# Variants of a minibinder against ribonuclease P protein

The target was the ribonuclease P protein component from Verrucomicrobiota, possibly a single domain of it.

Target sequence: MSKSTSPDTPRPNNGRLRFPKSARLRNSGDFTRVRDQGKASQTRLLRVGILRSDDVFNARIGIITSRRVGGAVIRSKVRRRLREIVRLCRETMSPGASVVIVAKSAAATATFEELKSEWLLLARRLSILPSAE

Starting minibinder: QLPRKRYIIPVSIYDEYGLVEKFTIDLRDVTESQFMRRLMEVFEKYPKYDIIFEVDIGDADEQ

Folding the sequences together gives this model.
Amino acid sequence: MSKSTSPDTPRPNNGRLRFPKSARLRNSGDFTRVRDQGKASQTRLLRVGILRSDDVFNARIGIITSRRVGGAVIRSKVRRRLREIVRLCRETMSPGASVVIVAKSAAATATFEELKSEWLLLARRLSILPSAE
Amino acid sequence: QLPRKRYIIPVSIYDEYGLVEKFTIDLRDVTESQFMRRLMEVFEKYPKYDIIFEVDIGDADEQ
Repeated sequence: MSKSTSPDTPRPNNGRLRFPKSARLRNSGDFTRVRDQGKASQTRLLRVGILRSDDVFNARIGIITSRRVGGAVIRSKVRRRLREIVRLCRETMSPGASVVIVAKSAAATATFEELKSEWLLLARRLSILPSAE
Repeated sequence: QLPRKRYIIPVSIYDEYGLVEKFTIDLRDVTESQFMRRLMEVFEKYPKYDIIFEVDIGDADEQ
């Protein structure tokens, strides 16, 4: 039960240079490059951007509206529809992706099916969802 | 001339059971690029489970 604890070896807490993560990711430079190298695509209704990272295992999806879409009631309706569309495909989405969906002004008068079709098109184009066979 | 604006951003966060949290972010004197970067950083601060964030931005593009 009690294990032999031999502290002959210094803890690798602070010692030799071992390429610390902070040095590899450097503050704003690395984040800017990754964001600039991220992919974005758009249709008439939606603009979608994605950032991939091996350090992210969760899927994070942001759904964004602005006043260009319409008044508060219209914006809320558009967000609700997009939320449902994303929820329907969430289990098949790439786990290493942080996704931002921006509704364009034309989304205000789009049908649910039009929003869904354009989301799926963009998501497949950006490899957020697997390509259709 | 710098296209810097103030963004007041209502955020709603949803999980599979519904609304989890609402709050407002007030970003002062930022460019559009800094605004988008800030949104990505906010998304990274929330729980590890799959969450859908809803963000309602004012007239960021029209000022």

All structures and changes in binding described here came from computation, not from measurement.

1. E16G/V55Y reduced predicted binding. In the starting design, the binder's Val55, on its third strand, made backbone hydrogen bonds with the target's Ile63 and Thr65 and lay against Ile64. The binder's Glu16, in a loop, only grazed target Arg90. The variant could not be placed reliably on the target. Tyrosine may have been too bulky beside the paired strands, although a flexible glycine could also have loosened the binder. The starting design remained the reference, the best design so far.

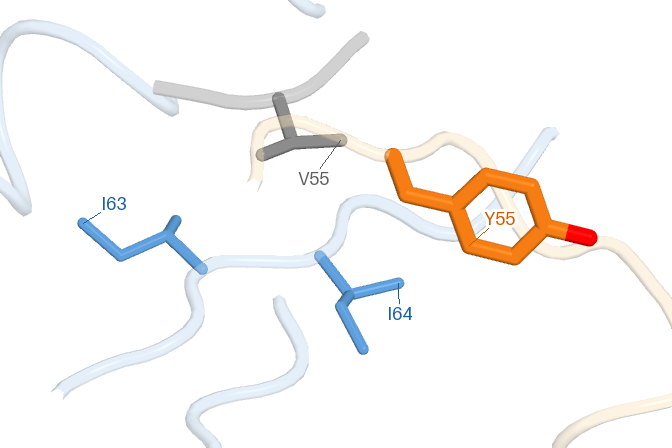
V55Y near target Ile63 and Ile64, with the old side chain in gray, the new one in orange and target residues in blue. Here and below, any dashes link polar atoms that lie close in one sampled model; a bond that most other predictions lack is treated as absent in the text.

2. D59N/E62Q underperformed in silico. Both mutations replaced an acid with a neutral amide in the binder's C-terminal loop, where Asp59 had rested against target Arg67 and Glu62 had no consistent partner. No dependable binding mode emerged. Removing negative charge near an arginine-rich surface was a plausible cause, but neither mutation was tested alone.

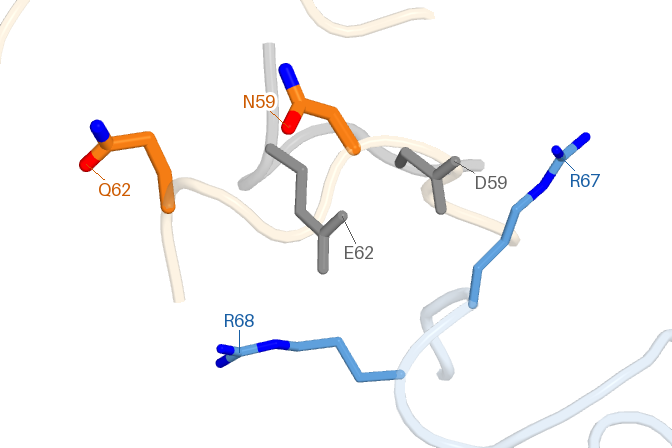
D59N/E62Q with target Arg67 and Arg68.

3. With F53Y, predicted affinity rose sharply. This third-strand residue kept its backbone hydrogen bonds to the target's Ile61 and Ile63 and its packing against Ile61, and as tyrosine it also lay against target Gly62. The binder shifted, and its Ile51 gained a backbone hydrogen bond to target Ala59. Binder Tyr14 left target Arg83, and binder Phe43 left target Gly62 and Val100. The longer strand pairing and the fit of the ring over the glycine probably outweighed those losses. This variant became the reference.

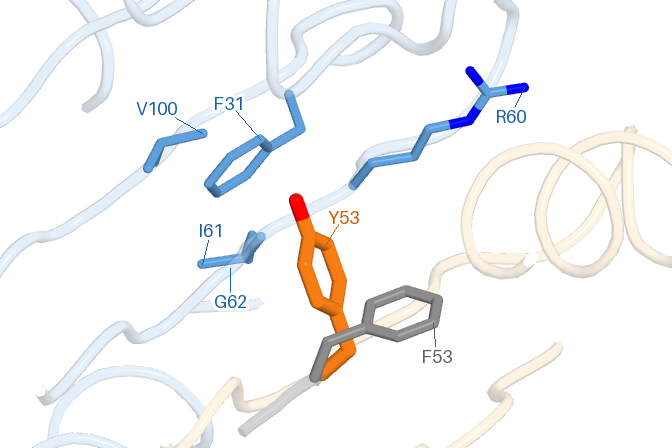
F53Y among target Phe31, Arg60, Ile61, Gly62 and Val100.

4. F43L/I52F made the modelled interaction much weaker. On the binder's helix, Phe43 had packed against target Arg60, which the smaller leucine hardly reached. On the third strand, Ile52 had touched the target's Ile61 and Val86, whereas phenylalanine met Ile61, Ile63 and Arg83 in a shifted complex. Since position 52 remained well packed, losing the aromatic face against the arginine seemed the likelier cost, though this variant could not separate the two.

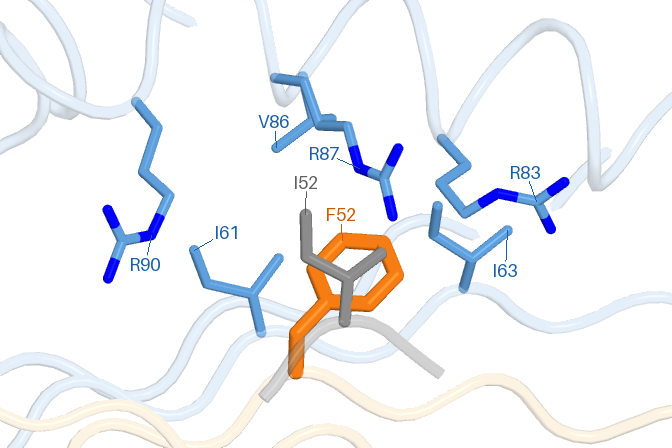
I52F with target Ile61, Ile63, Arg83, Val86, Arg87 and Arg90.

5. E32S/D56Y was predicted to destabilize the complex severely. The binder's Glu32, on the helix, had formed a salt bridge with target Arg35, and serine found no lasting contact. Its Asp56, on the third strand, had hydrogen-bonded to target Thr65 and formed salt bridges with Arg75 and Arg79. Tyrosine merely leaned on Thr65 and Arg75, and as the binder moved, its Ile57 lost target Ser66. Packing apparently could not replace the charge pairing.

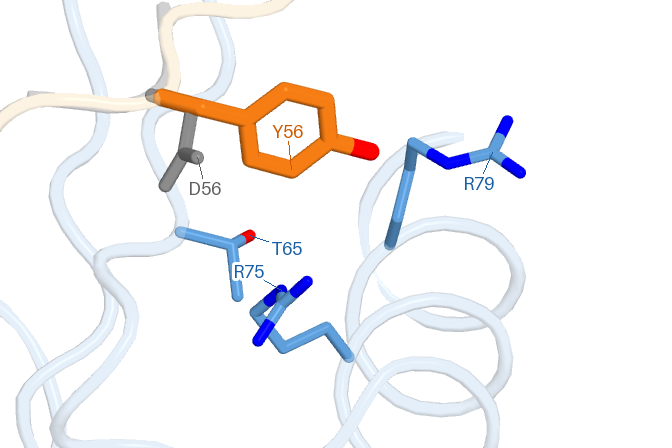
D56Y with target Thr65, Arg75 and Arg79, the old binder superimposed on the new pose.

6. Predicted affinity fell steeply with D56Q/I57Q. Binder Gln56 retained only packing against target Arg79. Next along the strand, Ile57 had lain against the target's Ile64 and Ser66 and paired with the backbone of Thr65; glutamine instead made a backbone hydrogen bond to target Arg67. The repositioned binder picked up contacts with target Arg87 and Arg90, but its Val55 lost the bond to Thr65 and its Glu62 lost a salt bridge to Arg75. This end of the strand appeared to have come unzipped.

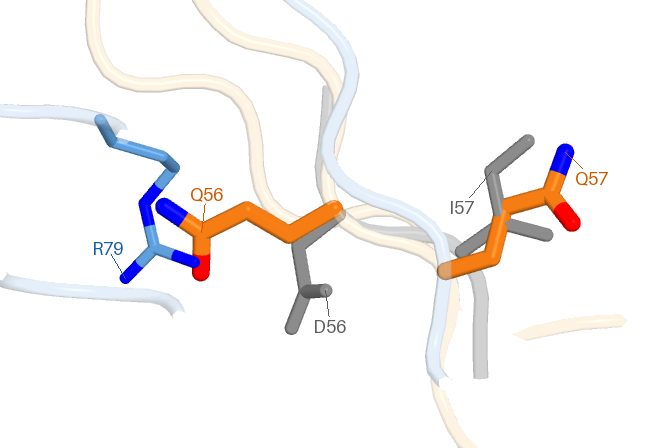
D56Q/I57Q near target Arg79, the old binder superimposed on the new pose.

7. D56W/D59Q underperformed the reference by a wide margin in silico. The binder's Trp56 touched target Arg79 but made none of the aspartate's polar bonds, and its Gln59 gave up the salt bridge that Asp59 had made with target Arg67. The binder moved, and its Ile57 came away from the target's Ile64, Thr65 and Ser66. New contacts with target Arg60 and Arg87 evidently did not compensate.

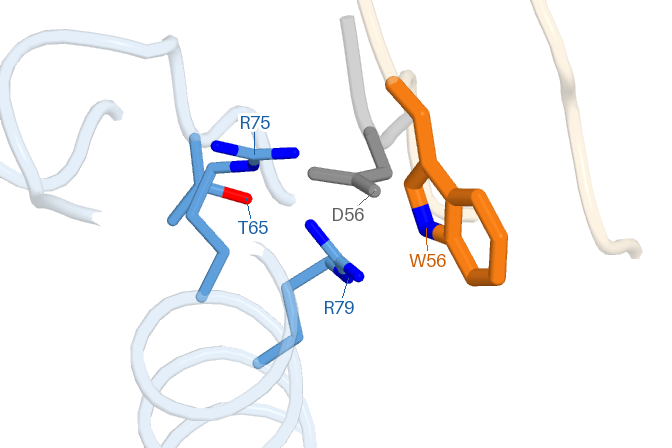
D56W with target Thr65, Arg75 and Arg79.

8. D56N/D59I greatly reduced predicted binding. Asparagine, nearly the shape of aspartate, preserved the hydrogen bond from binder position 56 to target Thr65, but lost the contacts with Arg75 and Arg79. In the shifted complex, binder Ile59 only brushed target Arg75, and the salt bridge to Arg67 was gone. This suggested that shape and hydrogen bonding were insufficient here without negative charge.

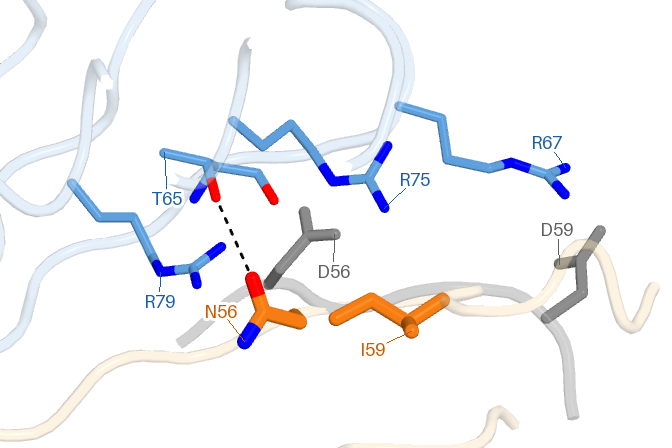
D56N/D59I with target Thr65, Arg67, Arg75 and Arg79.

9. The modelled interaction got weaker with E32F/M40D. On the binder's helix, Phe32 traded the salt bridge with target Arg35 for packing against Phe31 and Arg35. Binder Met40 had skimmed target Asn27, while aspartate sat loosely by Ser28, Gly29 and Asp30. Binder Asp50 also gained a contact with target Ala59. Either the lost charge pair or the approach of two acids could have accounted for the decline.

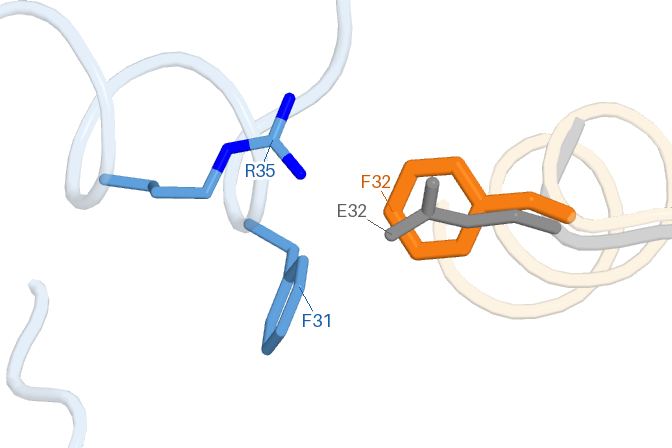
E32F beside target Phe31 and Arg35.

10. V55L/D56Q caused a large fall in predicted affinity. The variant had no trustworthy placement, so its contacts could not be read. In the reference, these adjacent binder residues had paired with the target strand at Ile63 and Thr65 and engaged Arg75 and Arg79. Glutamine again removed the charge, and leucine, which favors a strand less than β-branched valine does, may have added to the damage.

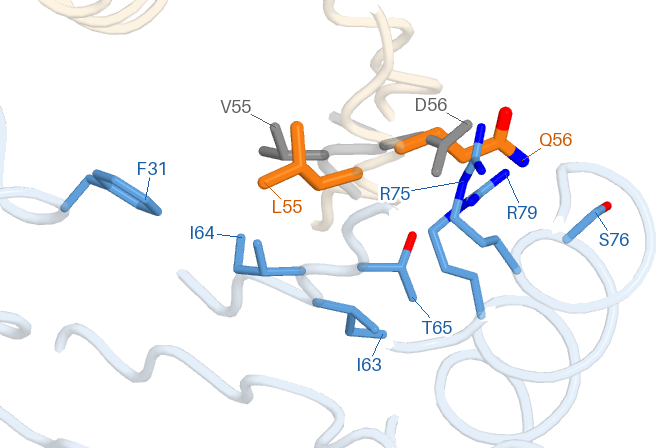
V55L/D56Q overlaid on the earlier design's pose, with target Phe31, Ile63, Ile64, Thr65, Arg75, Ser76 and Arg79.

11. E32F alone was predicted to destabilize the complex strongly. The salt bridge to target Arg35 disappeared, and this time the phenylalanine found no stable partner. The binder shifted, bringing its Ile52 against target Arg87. The single mutation supported a real role for the glutamate on the helix. Why it fared worse than E32F/M40D was unclear, though the ring had at least found packing in that variant.

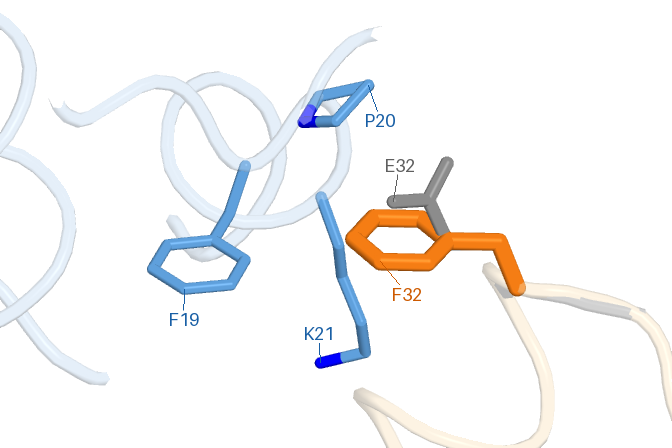
E32F with target Phe19, Pro20 and Lys21, the old binder superimposed on the new pose.

12. D56V reduced predicted binding. Valine kept a contact with target Arg79 but could form neither the salt bridges nor the hydrogen bond to Thr65. Much as in the tryptophan variant, the binder gained contacts near target Arg87, and here Arg90 too, while its Ile57 detached from Ile64, Thr65 and Ser66. Tested on its own, binder Asp56 thus appeared to hold its neighbor in place as well as to pair with the arginines.

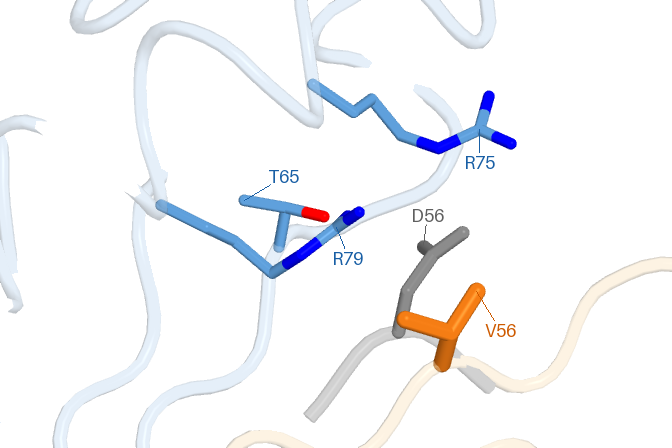
D56V with target Thr65, Arg75 and Arg79.

13. L2E/F43L left the modelled interaction far weaker. Binder Leu2, in the N-terminal loop, had made no persistent contact, whereas Phe43 had lain against target Arg60. No reliable complex was obtained. This second poor result with F43L pointed toward a need for the aromatic ring, although another mutation accompanied it each time.

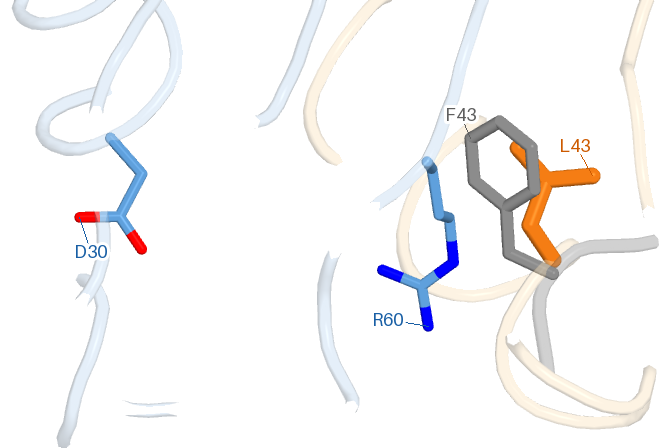
F43L near target Asp30 and Arg60.

14. K5Y/P47S outperformed the reference in silico. Neither lysine nor tyrosine at position 5, on the binder's first strand, held a steady contact, and both proline and serine at loop position 47 only grazed target Asn58. The binder shifted, and its Ile57 lost packing against target Ile64. These contacts did not explain the gain; less positive charge facing a basic target, or a more pliable loop, might have contributed. Both mutations joined F53Y in the new reference.

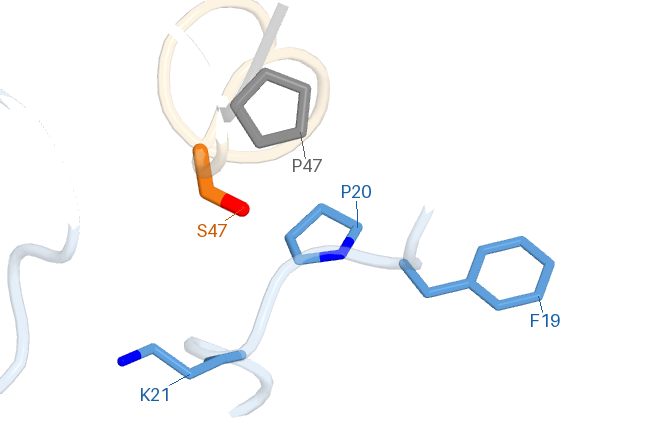
P47S with target Phe19, Pro20 and Lys21.

15. With M36F/Y49W, predicted binding was much reduced. The binder's Met36, on the helix, had lightly touched target Thr32, and its Tyr49, in a loop, had just reached target Asn58 and Ala59. The variant settled into no convincing arrangement with the target. Larger rings may have crowded the interface or disturbed the binder's own packing, since a light contact need not mean spare room.

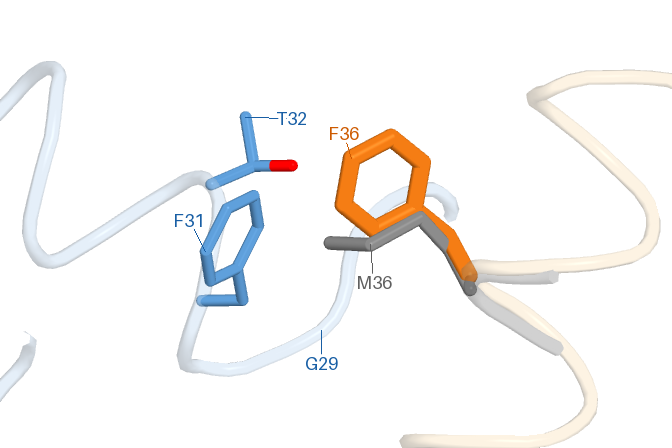
M36F overlaid on the earlier design's pose, with target Gly29, Phe31 and Thr32.

16. Predicted affinity dropped sharply with F43R/S47W. In the reference, binder Phe43 lay against both Asp30 and Arg60 of the target. Arginine made a salt bridge with Asp30 but brought its positive charge close to Arg60. Binder Trp47 made a backbone hydrogen bond to that same arginine in the shifted complex. Repulsion and loss of the ring may have outweighed the new bonds, though the bulky tryptophan could have shared the blame.

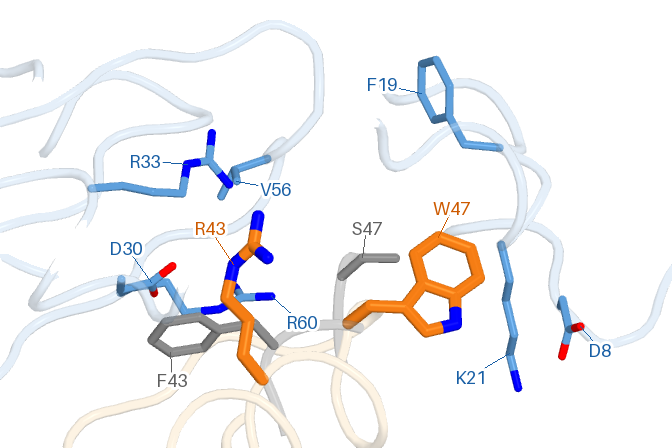
F43R/S47W with target residues including Asp30, Arg33, Val56 and Arg60.

17. I52F/D61N improved predicted binding. Binder Ile52 had packed against the target's Ile61 and Arg90, while phenylalanine reached across Ile61, Ile63 and Arg83. The binder adjusted its position, and its Tyr14 lost target Arg90. Loop position 61 had no regular partner before or after. The ring's fit between the target's strand and helix was therefore the likelier source of the gain, though it was not isolated, and this cast further suspicion on F43L in variant 4. Both mutations were kept.

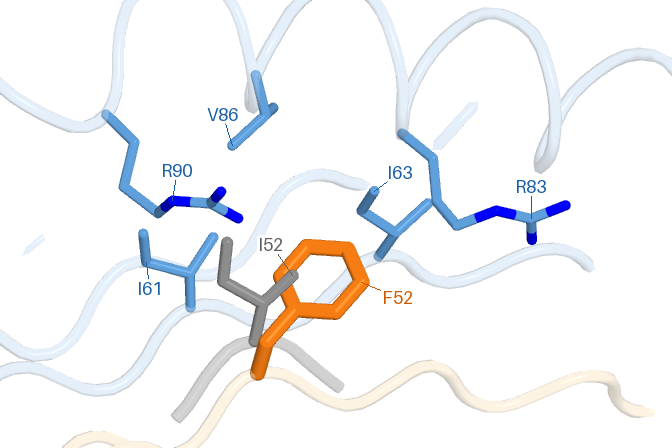
I52F with target Ile61, Ile63, Arg83, Val86 and Arg90.

Variant 17 was the best design overall. It carried K5Y/P47S/I52F/F53Y/D61N, far outperformed the starting design in silico and had a confidently predicted interface.

Final sequence: QLPRYRYIIPVSIYDEYGLVEKFTIDLRDVTESQFMRRLMEVFEKYSKYDIFYEVDIGDANEQ

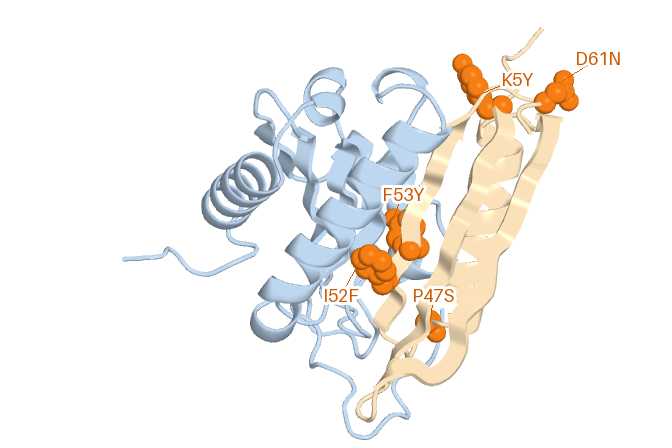
The whole final complex, with the target in pale blue, the binder in pale orange and the side chains that differ from the start as orange spheres.

The predictions favored a binder that extended the target's β-sheet, with binder Ile51, Tyr53, Val55 and Ile57 pairing along the target backbone from Ala59 to Arg67. Tyrosine at 53, over target Gly62, was the only gain traced to a single mutation. Phenylalanine suited position 52, and β-branched residues were retained at 55 and 57. Binder Tyr5 also reached target Arg67 in the final model.

Around that strand, the models favored acids facing the target's arginines: binder Asp56 with Arg75 and Arg79, Glu32 with Arg35, Asp59 with Arg67, and Glu62 with Arg75. The evidence was firmest for Asp56 and Glu32; binder Glu54, which bridged Arg79 and Arg83, was never varied. The binder's helix supplied hydrophobic packing, with Phe35, Met36 and Leu39 against target Phe31, and Phe43 against target Asp30 and Arg60.

Above all, the predictions argued against removing the charge at binder positions 32 and 56. On the weaker evidence of paired mutations, they also disfavored neutralizing Asp59, enlarging Val55, making Ile57 polar, adding bulk at 36 and 49, and replacing the ring at 43 with leucine or arginine.